# Side-chain edits in a nanobody against a MOSC domain-containing protein

Target, a MOSC domain-containing protein from Actinomycetes: MSVHPERSHPGAADLDAALASVCSAPRDVGTVDLLLRRPDVGARERLAVARFSTAEGVVGDTWSQRPSKRTADRSPHPLMQVNVMCSRVAAAVSGSEDPEQWLPAGDQVYVDLDLSVVNLPVGTRLELGTAVLEVTDEPHTGCLKFKDRFGKPALFWVSDADLLPLRLRGINARVVGEGEVAEGDQVRVRRPGAAG

Starting nanobody (VHH): QVQLQQSGGGLVQAGGSLRLSCAASGRPFIIGYSGWFRQAPGKEREFVGGIGMSRGPKTYADSVRGRFTISRDDAKATVYLQMNSLKPEDTAVYYCATLVLQETEGRLELGFIWGQGTQVTVSS

The target site combined a largely nonpolar helical stretch, from Ala12 to Cys23, with a second nonpolar patch at Val118, Leu163, Pro165 and Leu166. Asp16, Asp160 and Asp162 supplied negative charge, and nearby loops carried Arg27, Asp28 and Arg191. Residues are numbered sequentially along each chain, not by an antibody scheme.

Every structure and every gain or loss described here was computed, not measured. Each variant was built on and compared with the current lead, initially the starting nanobody.

## 1. Tyr33Asn/Leu99Ile/Glu109Asp

Binder Tyr33, in CDR1, hydrogen-bonded to target Asp16 and packed against Asp16, Leu19 and Leu163. In CDR3, Leu99 touched target Leu166, and Glu109 formed a salt bridge with target Arg27. The variant was expected to be a much weaker binder and had no reliable pose. Lost ring packing and a shorter acidic side chain were plausible but inseparable causes.

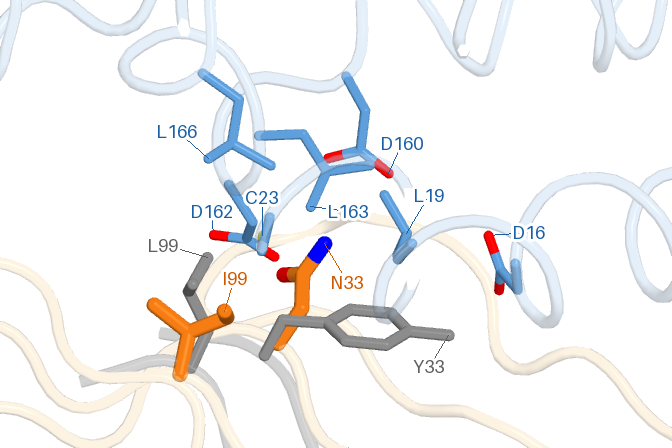
Tyr33Asn and Leu99Ile overlaid on the lead's pose near target Asp16, Leu19 and Leu166, with old side chains gray, new ones orange and target residues blue. These views use one predicted model apiece and draw its polar contacts as dashes; the text follows the consensus of the predictions, so the two can differ.

## 2. Gly52Thr/Leu110Pro

Binder Gly52, in CDR2, grazed target Asp162. Leu110, in CDR3, packed against target Val118, Pro165 and Leu166, while its backbone hydrogen-bonded to Arg27. A much weaker binder was expected, and its placement was uncertain. Proline restricts the backbone and may have distorted CDR3, although Thr52 could also have contributed.

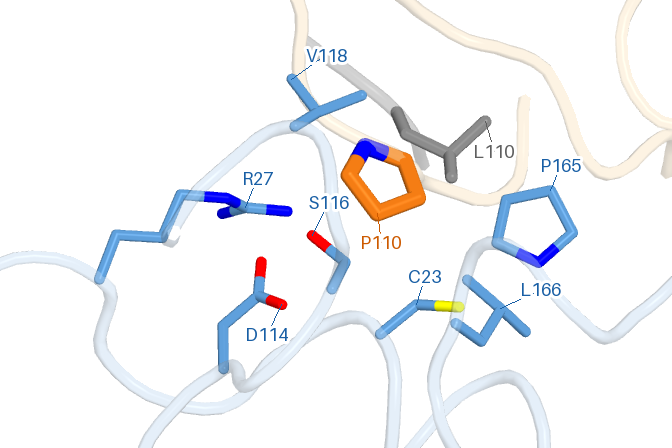
Leu110Pro beside target Arg27, Val118, Pro165 and Leu166.

## 3. Ser54Met/Arg107Tyr/Gly111Val

Binder Ser54, in CDR2, hydrogen-bonded to target Asp162 through both backbone and side chain. In CDR3, Arg107 paired with target Asp28 but lay near the like-charged Arg191, and Gly111 brushed target Cys23 and Arg27. Together the edits gave what was expected to be a far weaker binder, with no dependable pose. Losing the serine hydroxyl or crowding the glycine position might explain this.

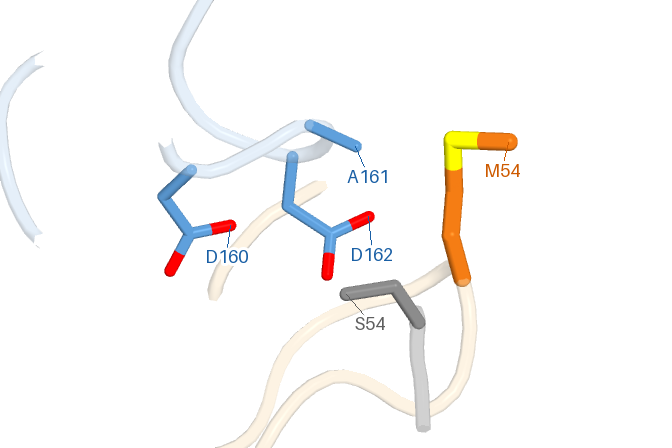
Ser54Met near target Asp160 and Asp162.

## 4. Tyr33Pro/Leu108Lys

Binder Tyr33 bridged target Asp16, Leu19 and Leu163, whereas Leu108, in CDR3, only skimmed target Val118. This variant was expected to bind far more weakly and could not be placed with confidence. Proline offers neither tyrosine's reach nor its hydroxyl, a likely cost that was not separated from the added lysine.

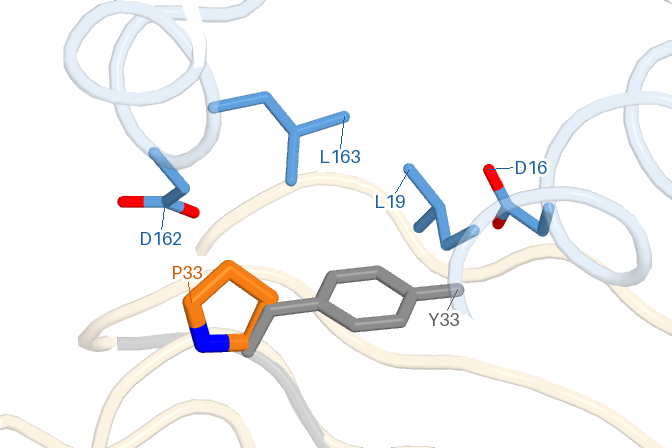
Tyr33Pro overlaid on the lead's pose near target Asp16, Leu19 and Leu163.

## 5. Gly52Val/Thr59Trp/Leu110Ile

Binder Gly52 lay at the edge of target Asp162, and Leu110 covered the target's Val118 patch. Thr59, in CDR2, packed against target Ala12 and Asp16 and hydrogen-bonded to the latter. The expectation was a much weaker binder, and no clear pose emerged. Tryptophan may have been too large against the helix, or either β-branched replacement may have fitted poorly.

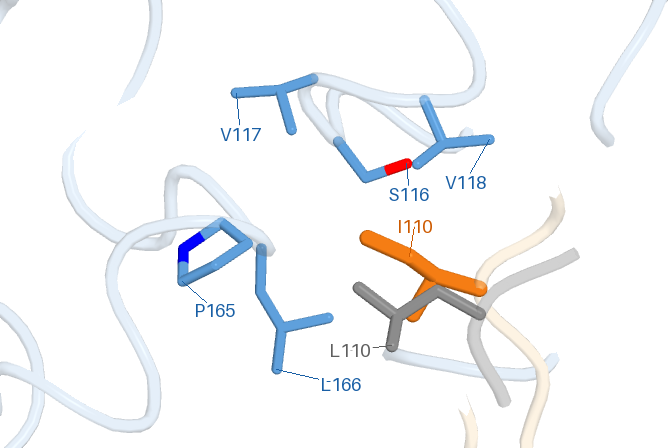
Leu110Ile beside target Val118, Pro165 and Leu166.

## 6. Tyr33Gly

This edit removed the binder side chain that contacted target Asp16, Leu19 and Leu163. It was expected to make a far weaker binder, and the model gave no trustworthy pose. Because the edit stood alone, it implicated Tyr33 directly, probably through lost packing and hydrogen bonding, and perhaps added loop flexibility.

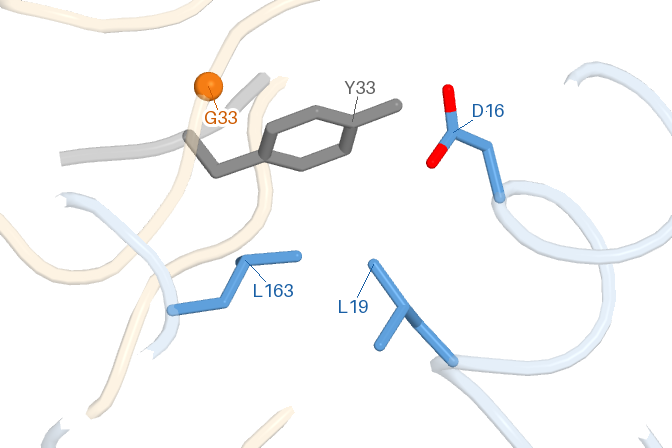
Tyr33Gly near target Asp16, Leu19 and Leu163.

## 7. Phe112Arg

Binder Phe112, in CDR3, rested on target Leu19, Ala20 and Cys23. With arginine there, the nanobody was expected to be a much weaker binder and lacked a convincing pose. This nonpolar helix face probably offered nothing to compensate for burying a charge.

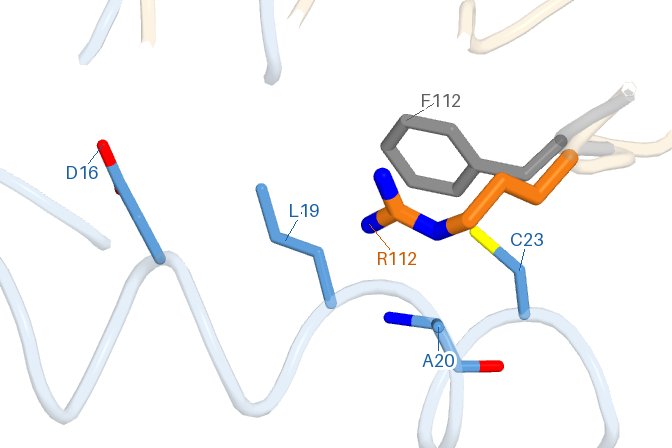
Phe112Arg overlaid on the lead's pose near target Leu19, Ala20 and Cys23.

## 8. Tyr33Leu

Leucine replaced the binder tyrosine that hydrogen-bonded to target Asp16 and packed on Leu19 and Leu163. A weaker binder was expected, again without a secure pose. The setback was smaller than with glycine, suggesting that nonpolar bulk supplied part of what tyrosine provided.

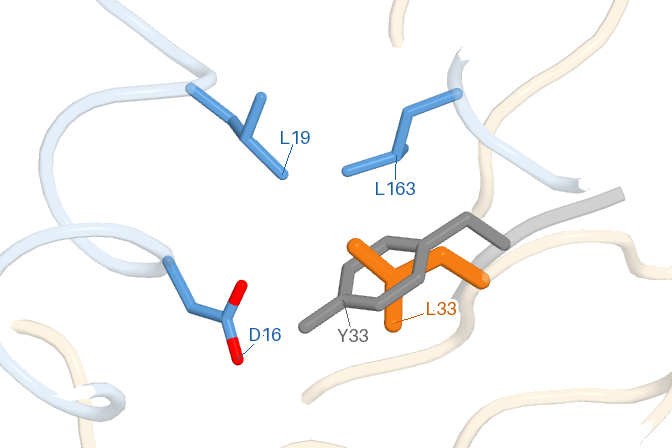
Tyr33Leu near target Asp16, Leu19 and Leu163.

## 9. Ser54Arg/Thr59Tyr/Leu110Ile

Binder Ser54 and Thr59 hydrogen-bonded to target Asp162 and Asp16, respectively, and Leu110 packed on target Val118, Pro165 and Leu166. The combination was expected to be a far weaker binder, with its position unresolved. Long side chains may have been poor substitutes for two short hydroxyl-bearing ones, though Ile110 remained another possible cause.

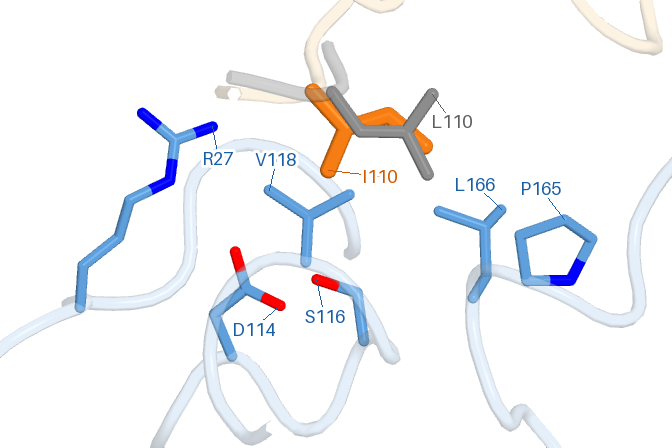
Leu110Ile overlaid on the lead's pose near target Val118, Pro165 and Leu166.

## 10. Tyr33Ile/Leu99Tyr/Gly111Leu

Binder Tyr33 contacted target Asp16, Leu19 and Leu163, Leu99 met target Leu166, and Gly111 lightly touched target Cys23 and Arg27. Much weaker binding was expected, and no pose was credible. Removing Tyr33 had already been costly by itself, so the two enlargements in CDR3 could not be judged.

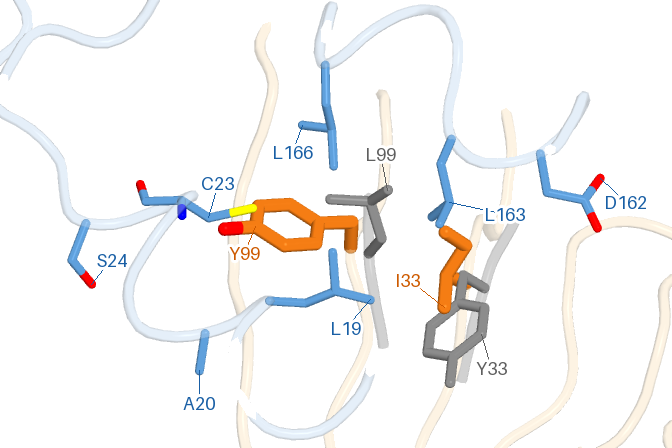
Tyr33Ile and Leu99Tyr overlaid on the lead's pose near target Leu19, Leu163 and Leu166.

## 11. Phe112Ile

Isoleucine replaced the binder ring lying on target Leu19, Ala20 and Cys23. The variant was expected to be a much weaker binder and yielded no reliable complex. Nonpolar character alone was evidently insufficient, and branching close to the backbone may have packed badly against the helix.

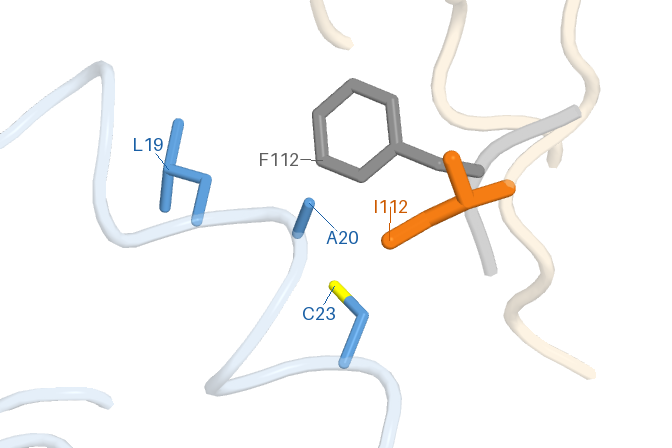
Phe112Ile overlaid on the lead's pose near target Leu19, Ala20 and Cys23.

## 12. Gly32Tyr

Binder Gly32, in CDR1, made only marginal contact with target Asp162. The tyrosine variant was expected to be a much stronger binder and became the current lead. The new ring packed against target Pro165, probably covering surface that glycine had left open; aromatic rings often stack well on proline. The gain came despite loss of the salt bridge between binder Arg107 and target Asp28.

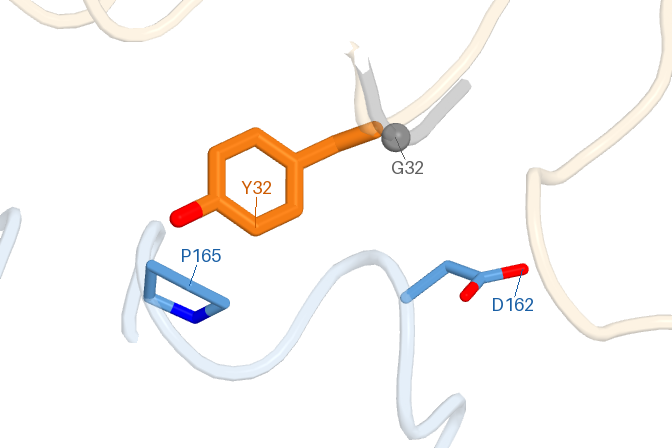
Gly32Tyr beside target Asp162 and Pro165.

## 13. Gly52Arg/Met53Ser/Phe112Leu

In the binder, Gly52 grazed target Asp162, the backbone of neighboring Met53 hydrogen-bonded to it, and Phe112 lay on target Leu19, Ala20 and Cys23. A stronger binder was expected, so all three edits were carried into the current lead.

Arg52 formed salt bridges with target Asp16 and Asp160 and packed against Asp160 and Asp162. Ser53 lost the backbone bond, and Leu112 retained target Ala20 and Cys23. Binder Tyr32 gained packing on target Asp162, as did framework Phe37 on Ala20, while Tyr33 lost its hydrogen bond to Asp16. A positive charge among the aspartates was a plausible source of the gain, but no variant isolated it.

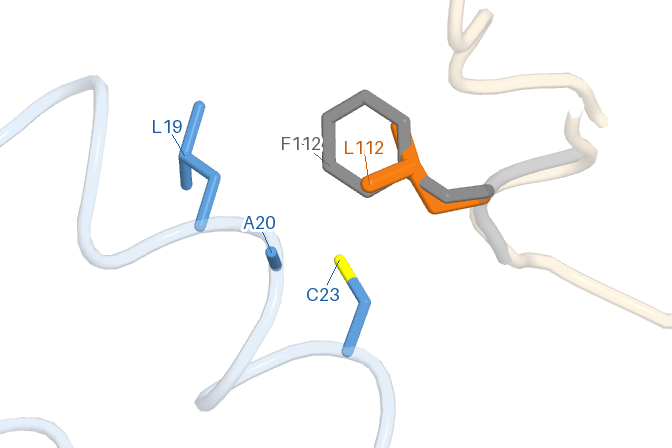
Phe112Leu beside target Leu19, Ala20 and Cys23.

## 14. Leu110Tyr

Binder Leu110 packed on target Val118, Pro165 and Leu166, with a backbone bond to Arg27. Tyrosine was expected to make a far weaker binder. It kept those contacts and added target Ser116, and binder Arg107 regained target Asp28 while again nearing Arg191. However, binder Tyr32 lost its packing on target Asp162 and Pro165, and Leu112 lost Cys23. The larger ring may have shifted the nanobody at the expense of more useful contacts.

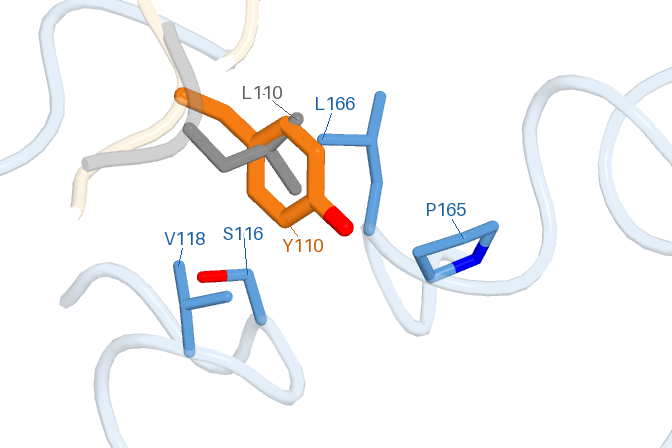
Leu110Tyr beside target Ser116, Val118, Pro165 and Leu166.

## 15. Tyr32Ser/Arg52Thr/Leu112Phe

Binder Tyr32 packed on target Asp162 and Pro165, Arg52 paired with target Asp16 and Asp160, and Leu112 touched target Ala20 and Cys23. The variant was expected to be a much weaker binder. Ser32 retained only target Asp162, and Thr52 traded the salt bridges for a hydrogen bond to that residue. Phe112 recovered target Leu19, but binder Phe37 lost Ala20. The missing proline contact and charge pairs probably outweighed the gains, which included the returning Tyr33 and Arg107 bonds from the binder.

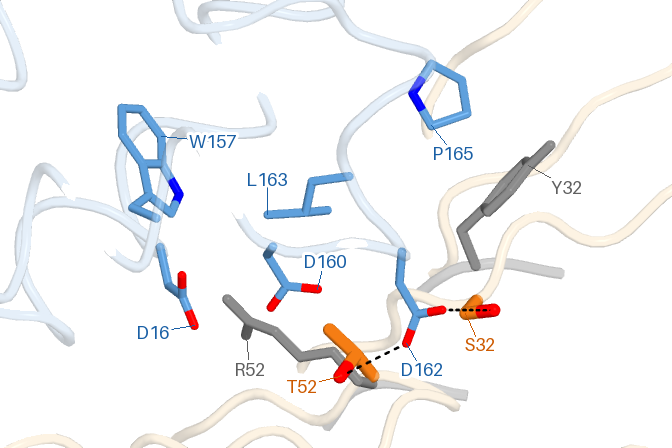
Arg52Thr and Tyr32Ser near target Asp16, Asp160, Asp162 and Pro165.

## 16. Tyr32His/Ser54His/Thr59His

Binder Tyr32 covered target Asp162 and Pro165, while Ser54 and Thr59 hydrogen-bonded to target Asp162 and Asp16. With three histidines, a weaker binder was expected. His32 bonded to the backbone of target Asp162 but lost Pro165, and His54 made no lasting contact. His59 packed on target Ala12 and Ala13 without holding Asp16. These losses apparently exceeded the gains, including a new backbone bond from binder Ser53 to target Asp162.

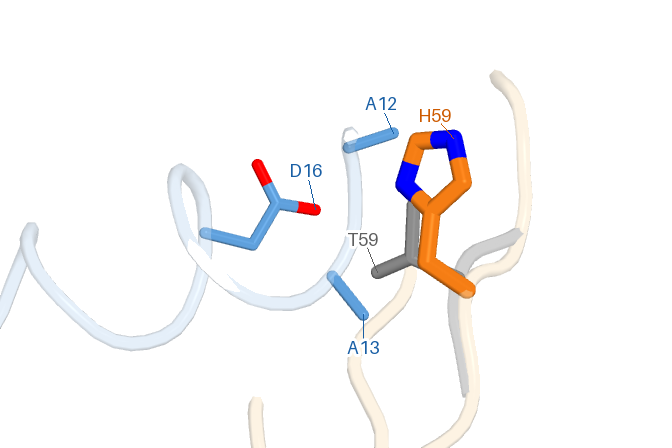
Thr59His beside target Ala12, Ala13 and Asp16.

## 17. Ser53His/Glu109Leu

Binder Ser53 only brushed target Asp162. Glu109, no longer in its original salt bridge, skimmed target Arg27 and Val118. This pair was expected to give a stronger binder and became the current lead. Both new side chains remained peripheral, so their own contacts did not explain the gain. Elsewhere, binder Tyr33 recovered its hydrogen bond to target Asp16 and Thr59 regained Ala13, suggesting a small reseating, although Arg107 again approached target Arg191.

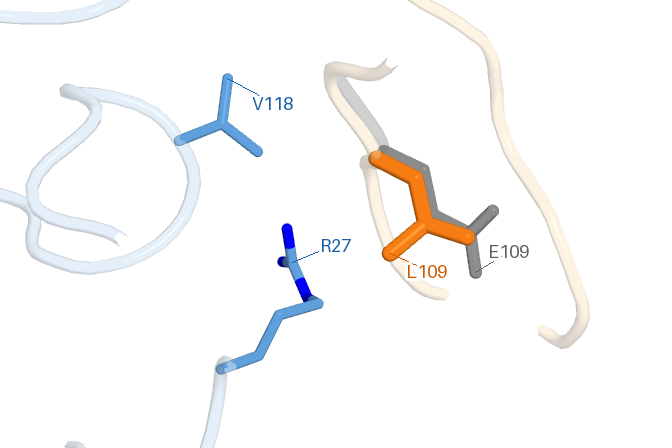
Glu109Leu near target Arg27 and Val118.

## The final design

Variant 17 was the best overall, carrying Gly32Tyr/Gly52Arg/Met53His/Glu109Leu/Phe112Leu relative to the start. It was expected to be a much stronger binder than the starting nanobody, and its interface was modelled with confidence.

Final sequence: QVQLQQSGGGLVQAGGSLRLSCAASGRPFIIYYSGWFRQAPGKEREFVGGIRHSRGPKTYADSVRGRFTISRDDAKATVYLQMNSLKPEDTAVYYCATLVLQETEGRLLLGLIWGQGTQVTVSS

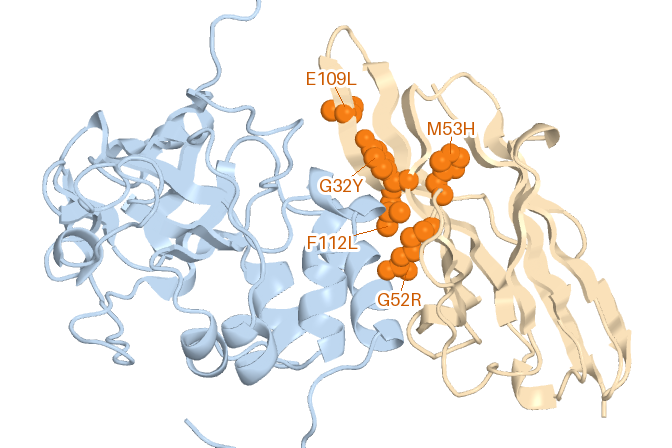
The final complex, with the target pale blue, the binder pale orange and side chains that differ from the start as orange spheres.

## What this target wants from a binder

The predictions favored tyrosines at binder positions 32 and 33, one covering target Pro165 and the other spanning Asp16, Leu19 and Leu163. Both were supported by single edits. For the target's aspartates, they favored Arg52 between Asp16 and Asp160, with the small hydroxyl-bearing Ser54 and Thr59 bonding to Asp162 and Asp16, although this evidence came only from combined edits.

The nonpolar surfaces favored a close fit. Binder Leu99 and Leu110 covered the patch around target Leu166. Position 112 accommodated phenylalanine or, alongside other edits, leucine against target Leu19, Ala20 and Cys23. Framework Phe37, Phe47 and Trp114 completed the binder's cover of that helix.

The predictions argued against replacing binder Tyr33, putting arginine or isoleucine at 112, or enlarging Leu110 to tyrosine. Bulkier residues at 54, 59 and 111 appeared only in variants expected to be weaker, always with other edits. The starting salt bridges to target Arg27 and Asp28 seemed dispensable, since the final design had neither.